# Reshaping a minibinder against a Planctomycetota dihydroorotate dehydrogenase

The surface this binder covered had a hydrophobic middle, where the target's strands met a helix, bordered by loops and by lysine and arginine side chains. The target was a dihydroorotate dehydrogenase from Planctomycetota, possibly just one domain of it, and the binder was a helical protein of 86 residues.

Target sequence: MSVLIVGGDHLGSIPKELDKIGVNDIKHLAGRSNQKMRNSIPESMDFIIVLCDYVNHNLSHKIKEYASLKEIPVVYAKRSWSSIYQKIKDNQCQLKKKGLLFPLN

Starting binder: EEEEEEEEEELVRKLNKLARKYWKELEKFIKEAAKKGLIGTDEFKDEAYSEIFILELFARSKNLSAYTKKEIARVIKLANEALAAQ

Predicted complex (target, then binder):
């Protein structure tokens, strides 16, 4: 399962925790004034995590519009594992409808 | 089968329409920034890089017309030239 994470300057332990729930292909787009954004375009993604506290608002809006058209689920969270986990759990029904199943035991 | 084709045609239309909206927005943004003397500011760079990323994301879609991809490439080049200006 693959994810694009948008926002934040670094992810800390988030990639390891995502791997534990079956998300093994992680691409990260830093959310503010980073020239490396241009070189990090993913080939594919199953869902998107937007880190609300650390993202350009215009970018977030346009990501949402793109994801809506491509029917890619978007999860909005703060930059912490606890927030990401809770938001994945809260959106589990929508994620399941797109064929995304998480071992959230 | 017919329903699946209609959905794909609608996706193509919507993606091209949205991509066109965004490349026109970036082109307008660059022109206005140039008129206001904002080229080279951090605010301009942050917005320009975000807009380039979005257009590159659209450009990877198989559903974009050749015309739309060509215009995206043109505006991205324009934006990169503005970002390189000092």
């Amino acid at each position: 399962m693959s994810v694009l994470i948008v926002g934040g300057d670094h992810l800390g332990s988030i990639p390891k925790e995502l791997d534990k729930i079956g998300v093994n292909d992680i691409k990260h787009l830093a959310g503010r004034s980073n020239q490396k954004m241009r070189n990090s375009i993913p080939e594919s993604m199953d869902f998107i995590i937007v880190l609300c506290d650390y993202v350009n608002h215009n970018l977030s809006h346009k990501i949402k519009e793109y994801a809506s058209l491509k029917e890619i689920p978007v999860v909005y969270a703060k930059r912490s594992w606890s927030s990401i986990y809770q938001k994945i759990k809260d959106n589990q029904c929508q994620l399941k409808k797109k064929g995304l199943l998480f071992p959230l035991n | 089968e017919e329903e699946e084709e209609e959905e794909e045609e609608e996706l193509v239309r919507k993606l091209n329409k949205l991509a066109r909206k965004y490349w026109k927005e970036l082109e307008k943004f660059i022109k206005e920034a140039a008129k206001k003397g904002l080229i080279g500011t951090d605010e301009f760079k942050d917005e320009a890089y975000s807009e380039i990323f979005i257009l590159e994301l659209f450009a990877r879609s198989k559903n974009l017309s050749a015309y739309t991809k060509k215009e995206i490439a043109r505006v991205i080049k324009l934006a990169n030239e503005a970002l390189a200006a000092q």

Every structure and outcome here was computed, and none was measured. All mutations were in the binder. Each set was made on the working design, the best one so far, and compared with it.

## 1. D46E + E56T

D46E + E56T: predicted binding held steady. On the binder's second helix, D46 had hydrogen-bonded to target S33 and N56, whereas the longer glutamate only grazed N56. T56 still rested on target I41. New contacts from the binder's loop to target E43 and K70 may have offset the loss. The starting binder remained the working design.

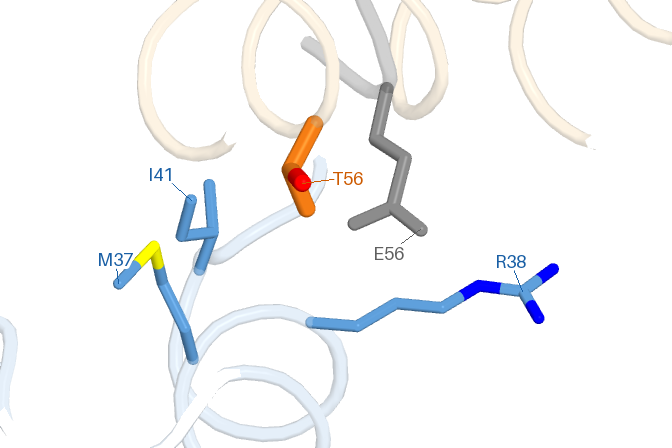
Binder mutation E56T beside target M37, R38 and I41, with the old side chain in gray, the new one in orange and target residues in blue. These views use one predicted model apiece and draw its polar contacts as dashes; the text goes by what most predictions agree on, which may be fewer bonds.

## 2. Y49E + E56M + L57M + S61T

In this variant, modelled recognition of the target was intact. E49 gave up the tyrosine's packing on target Q35, while M56 reached target R38 as well as I41. M57 stayed on target Y66, and T61 made only glancing contact. None was kept.

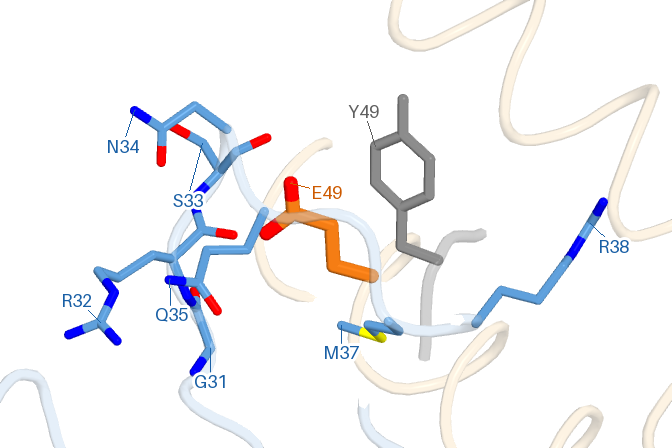
Y49E near target residues G31 to Q35, M37 and R38.

## 3. L11F + L15E + E51V

For this variant, predicted affinity stayed level. On the first helix, F11 largely lost touch with target L69, but E15 kept that packing and added a salt bridge to target K70. V51 traded polar bonds to target N58 and K62 for packing on K62. Gains and losses may have cancelled, and the working design stood.

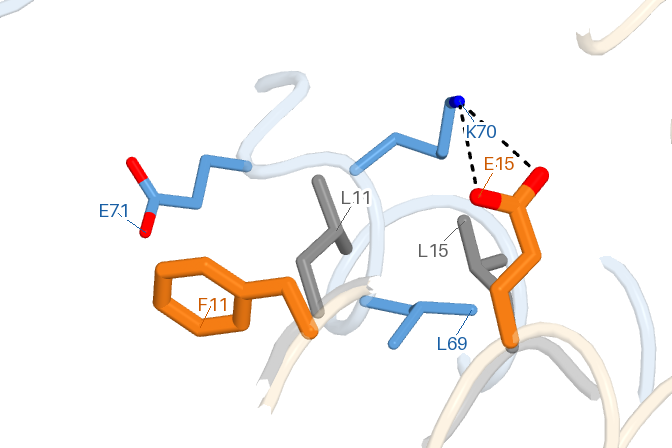
L15E and L11F beside target L69, K70 and E71.

## 4. L57M

L57M: computed binding was essentially unchanged. The flexible methionine kept leucine's contact with target Y66 and also reached target I63. The extra contact brought no clear benefit, and the mutation was set aside.

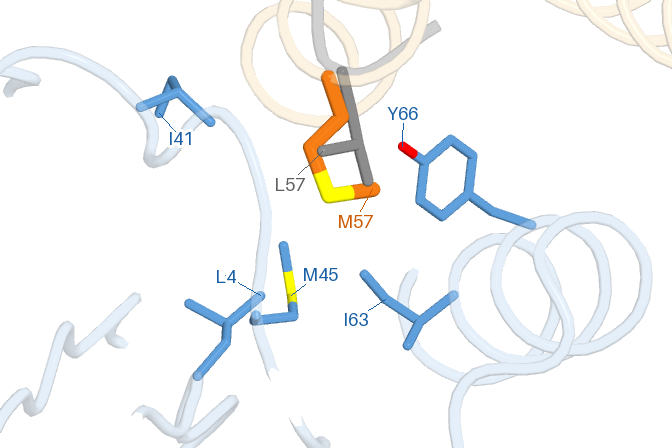
L57M among target L4, I41, M45, I63 and Y66.

## 5. Y49Q

In the Y49Q variant, predicted recognition was preserved. Glutamine lost the ring's packing on target Q35 and merely brushed the target's G31 to S33 loop, suggesting that the ring contributed little. The working design kept its tyrosine.

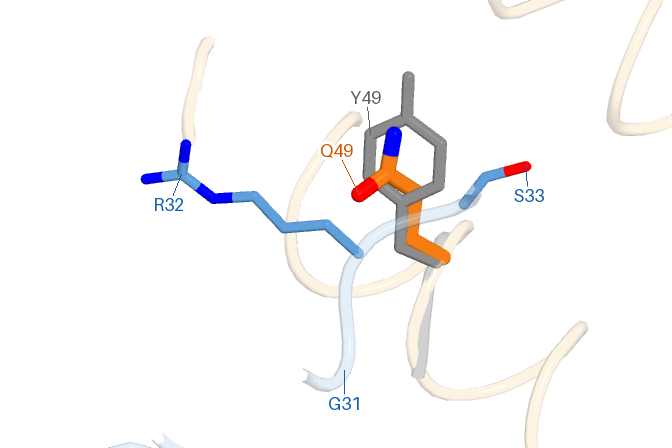
Y49Q near target G31, R32 and S33, with the old binder laid onto the new pose.

## 6. Y49E

For Y49E alone, expected affinity stayed level too. Glutamate lay near target R32 but formed no salt bridge, so an opposite charge nearby was apparently not enough. It was not kept.

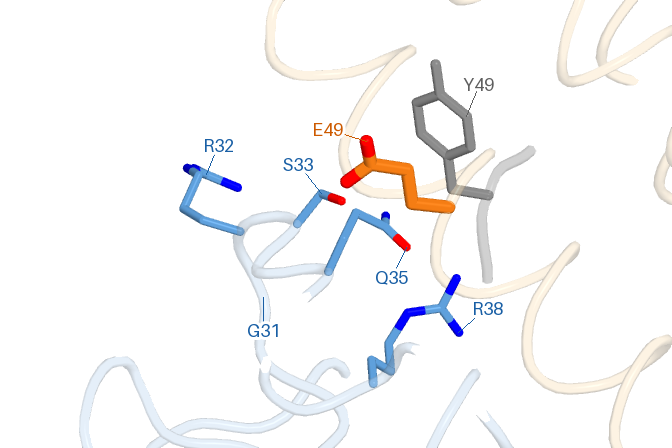
Y49E near target G31, R32, S33, Q35 and R38.

## 7. Y22L + L57F

Y22L + L57F: predicted binding deteriorated, and the pair was dropped. Binder Y22 had lain against target K62 and hydrogen-bonded to target E65, while L57 had touched target Y66. The new complex could not be placed reliably, so its contacts could not explain the decline or assign it to either mutation.

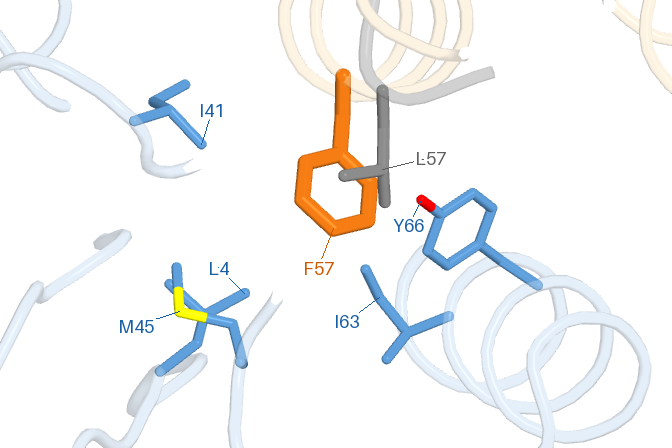
L57F with target L4, I41, M45, I63 and Y66.

## 8. Y22D + Y49H

In this variant, modelled recognition was poorer. D22 formed a salt bridge with target K62 but lost the contact with target E65, and H49 only skimmed target N34 and R38. Since position 49 had tolerated other changes, losing the ring at 22 was the likelier cause, though it was not tested alone. Both were discarded.

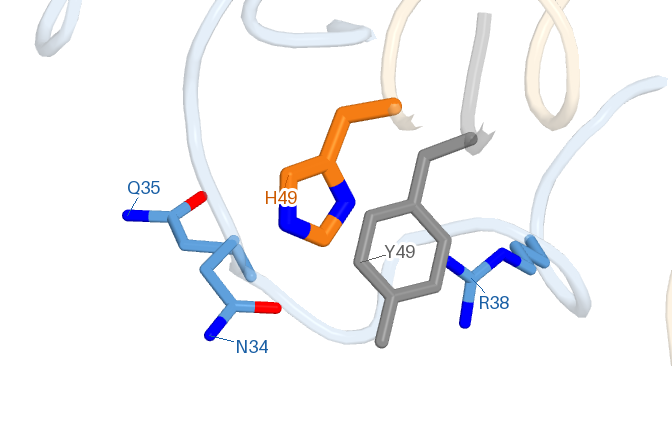
Y49H near target N34, Q35 and R38.

## 9. Y49R + S50G

For this variant, predicted affinity stayed about the same. R49 hydrogen-bonded to the backbone of target S33, while glycine, lacking a side chain, gave up most of serine's contact with target L59. The working design was unchanged.

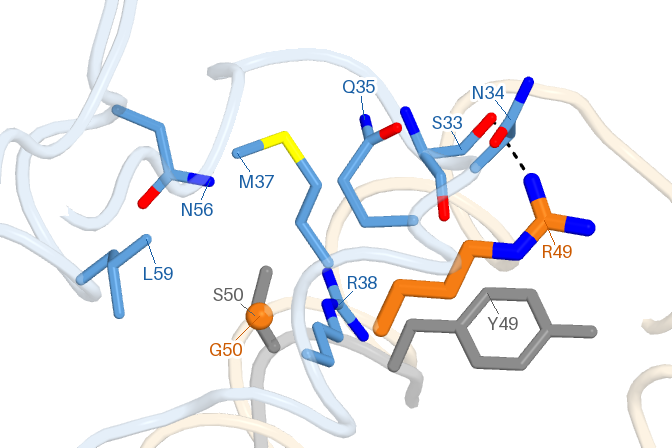
Y49R and S50G with target S33, N34, Q35, M37, R38, N56 and L59.

## 10. E25D + Y49F + N80I

E25D + Y49F + N80I: computed binding held steady. The shorter D25 lost the salt bridge to target K62, and F49 settled on target N34 instead of Q35. On the third helix, I80 could not replace asparagine's hydrogen bond to target R38. Neither polar link seemed essential here, and nothing was carried forward.

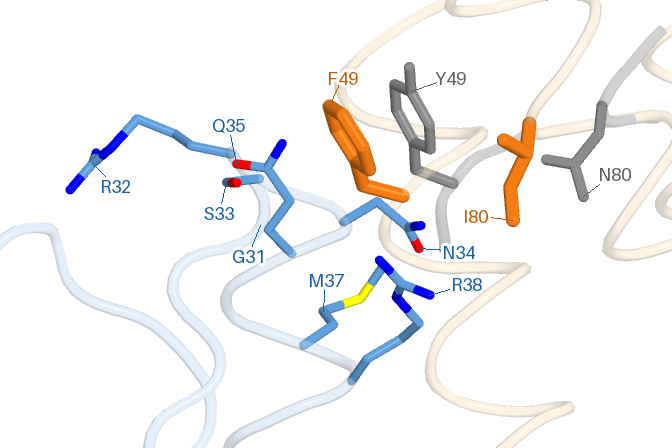
Y49F and N80I with target residues G31 to Q35, M37 and R38.

## 11. L15M + E51D + I76V

In this variant, predicted recognition was better. M15 extended leucine's packing from target L69 to K70. D51 retained the hydrogen bond to target N58 and the salt bridge to target K62 with a shorter side chain, and position 76 had no lasting target contact before or after. Wider packing or a less floppy acid might have helped, but no mutation was isolated. All three entered the working design.

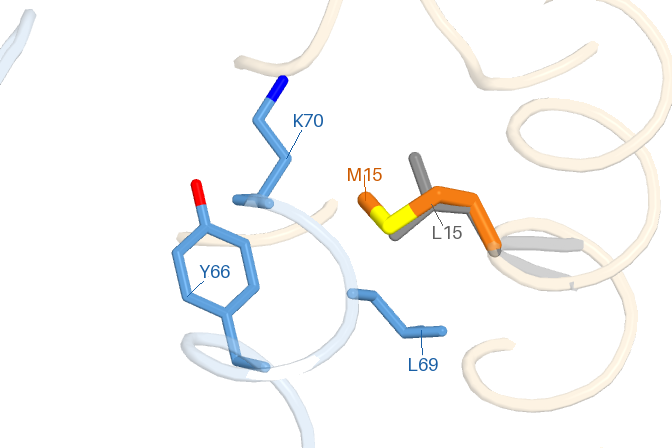
L15M against target Y66, L69 and K70.

## 12. L57M + N80D

For this variant, predicted affinity rose, and both mutations were kept. Binder N80 had by now been only grazing target R38, whereas the negatively charged D80 formed a salt bridge with it. M57 stayed on target Y66, and new hydrogen bonds appeared along the second helix. L57M alone had been neutral on the starting binder, which pointed toward D80, although the two could have cooperated.

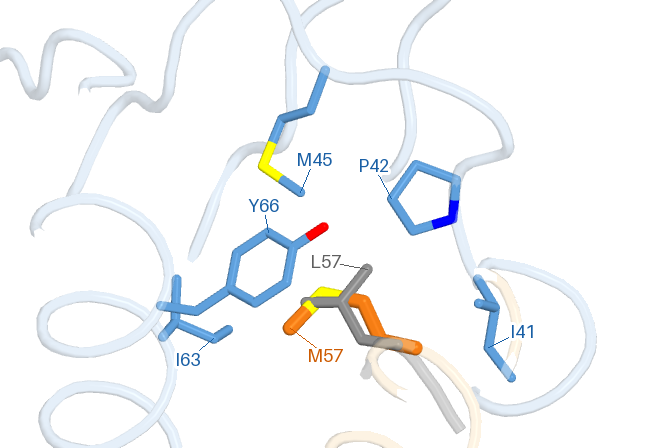
L57M among target I41, P42, M45, I63 and Y66.

## 13. F53L

F53L: modelled binding improved, and the mutation joined the working design. Phenylalanine had touched target L29, M37, I41 and P42. Leucine kept L29 and met target V6 and L59 instead, while binder M57 reached target L4. The smaller hydrophobic side chain probably let the helix sit better against the target's strands, even though binder D46 lost its hydrogen bonds.

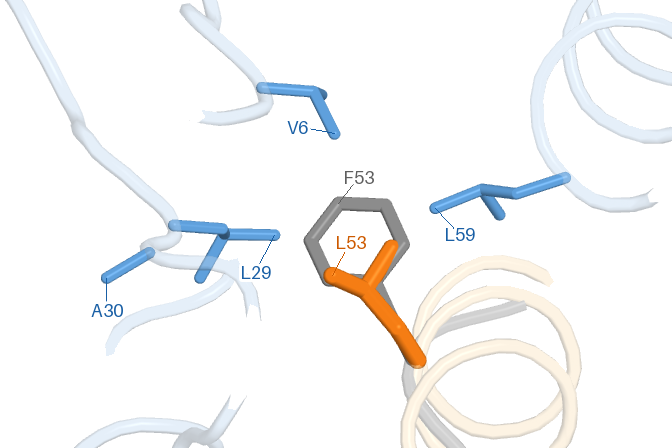
F53L among target V6, L29, A30 and L59, with the old binder laid onto the new pose.

## 14. S50G + E56M + R60K + Y67E

In this variant, predicted recognition was better, and all four were adopted. G50 lost a hydrogen bond to target N56 and most of its contact with target L59. M56 exchanged a salt bridge to target R38 for packing on both R38 and I41. K60 stayed on target I41 without arginine's backbone hydrogen bonds, and position 67 remained off the interface.

Methionine may have suited the nonpolar surface of I41 and the arginine's stem. However, E56M and S50G had each appeared in neutral designs, and the contacts did not clearly explain the gain.

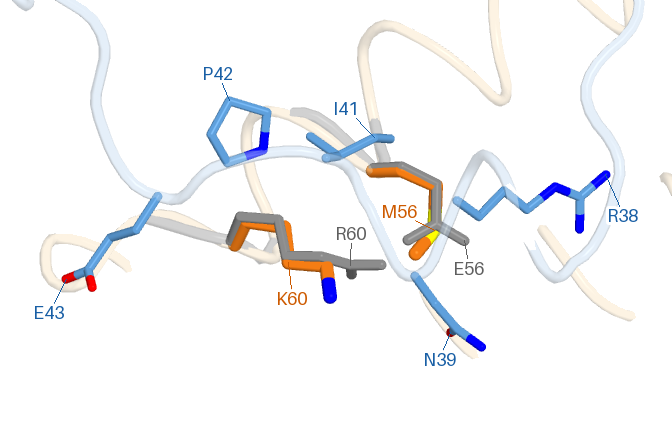
R60K and E56M beside target R38, N39, I41, P42 and E43.

## 15. L11P + D46Q + K62R + D80S

For this variant, predicted affinity fell sharply, and it was rejected. P11 lost the packing on target L69, and proline can also disrupt a helix. Q46 and S80 gave up salt bridges to target R32 and R38, respectively. The binder's own K62 had only brushed target E43, and its replacement made no stable contact. Several anchors went at once, so none could take the blame alone.

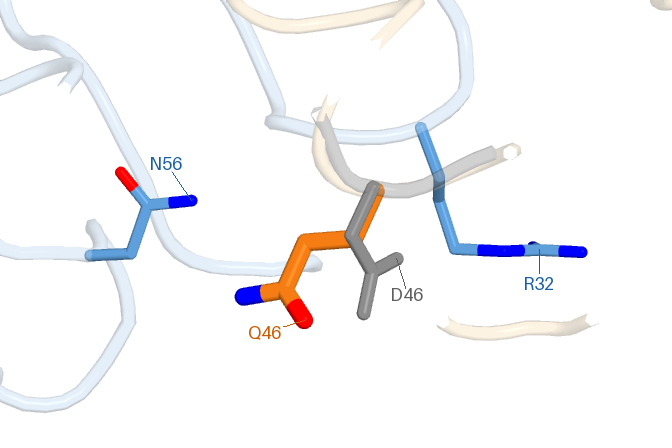
D46Q near target R32 and N56.

## 16. R20Q + K45I

R20Q + K45I: computed binding held steady. Position 20 stayed clear of the target. I45 kept the packing on target R32 while removing a positive charge beside it, but binder D42 lost its salt bridge to that arginine, perhaps cancelling any benefit. Neither mutation was kept.

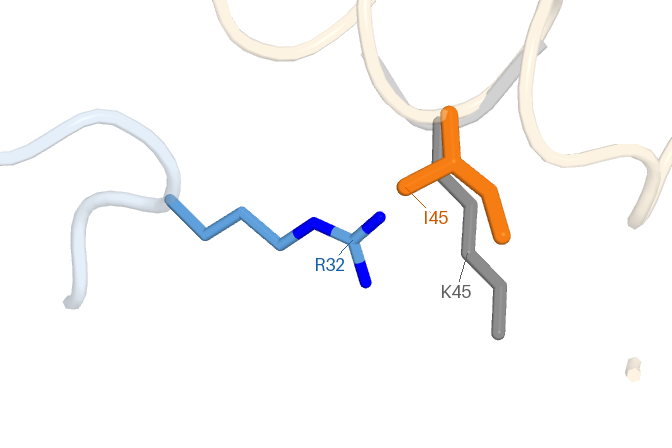
K45I beside target R32.

## 17. K14M + L53Q

In this variant, modelled recognition was far poorer. M14 touched target L69 just as lysine had. Q53, however, lost leucine's close fit against target V6 and L29, and binder D42 and K45 lost their contacts with target R32. A polar amide in this hydrophobic patch was the probable cause, although it was not tested alone. The pair was discarded.

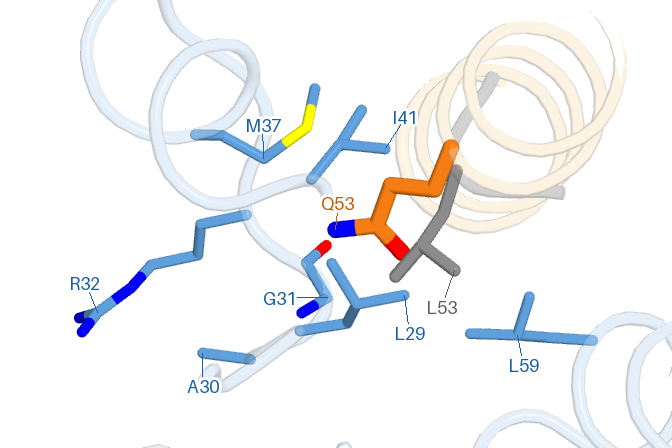
L53Q among target L29, A30, G31, R32, M37, I41 and L59.

## 18. Y22F

For Y22F, predicted affinity stayed level. Phenylalanine lost the hydrogen bond to target E65 but lay against both that residue and target K62. Together with the poorer designs carrying leucine or aspartate here, this suggested that the ring mattered more than its hydroxyl. Tyrosine was retained.

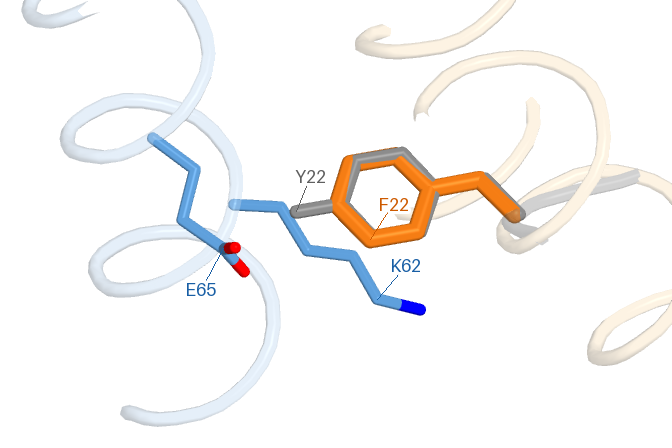
Y22F against target K62 and E65.

## What this target wants

Design 14 was the best overall, with a confidently modelled interface and far better predicted binding than the start. It carried L15M + S50G + E51D + F53L + E56M + L57M + R60K + Y67E + I76V + N80D.

Final binder: EEEEEEEEEELVRKMNKLARKYWKELEKFIKEAAKKGLIGTDEFKDEAYGDILILMMFAKSKNLSAETKKEIARVVKLADEALAAQ

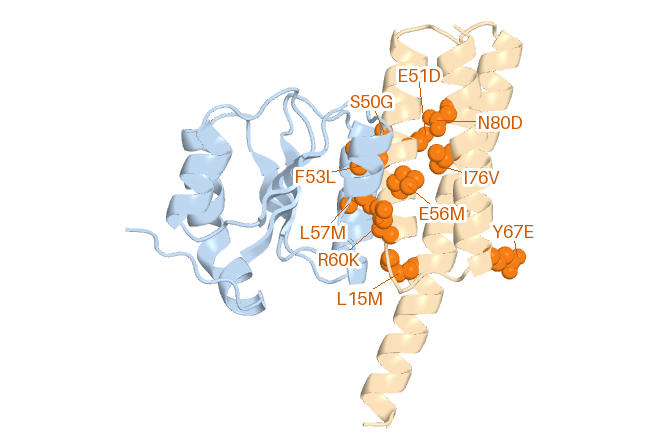
The final complex, with the target in pale blue, the binder in pale orange and side chains that differ from the start as orange spheres.

The predictions favored a hydrophobic center on the binder's second helix. The clearest case was leucine at 53, facing target V6 and L29, which alone improved on phenylalanine. Around it, binder I54, M57 and F58 covered target Y66, and M56 covered target R38 and I41. On the first helix, L11, M15 and L18 gathered around target L69, and an aromatic ring at 22 lay on target K62.

At the rim, the favored design offered acids to the target's positive charges: D42 and D46 to R32, E25 and D51 to K62, and D80 to R38. Their individual worth was less certain. Binder position 49 accepted varied side chains, with no gain from any.

The predictions argued against a polar residue at 53, a nonaromatic one at 22, and proline in the first helix combined with removal of rim acids. Each of those warnings came from designs with several mutations and remains an inference.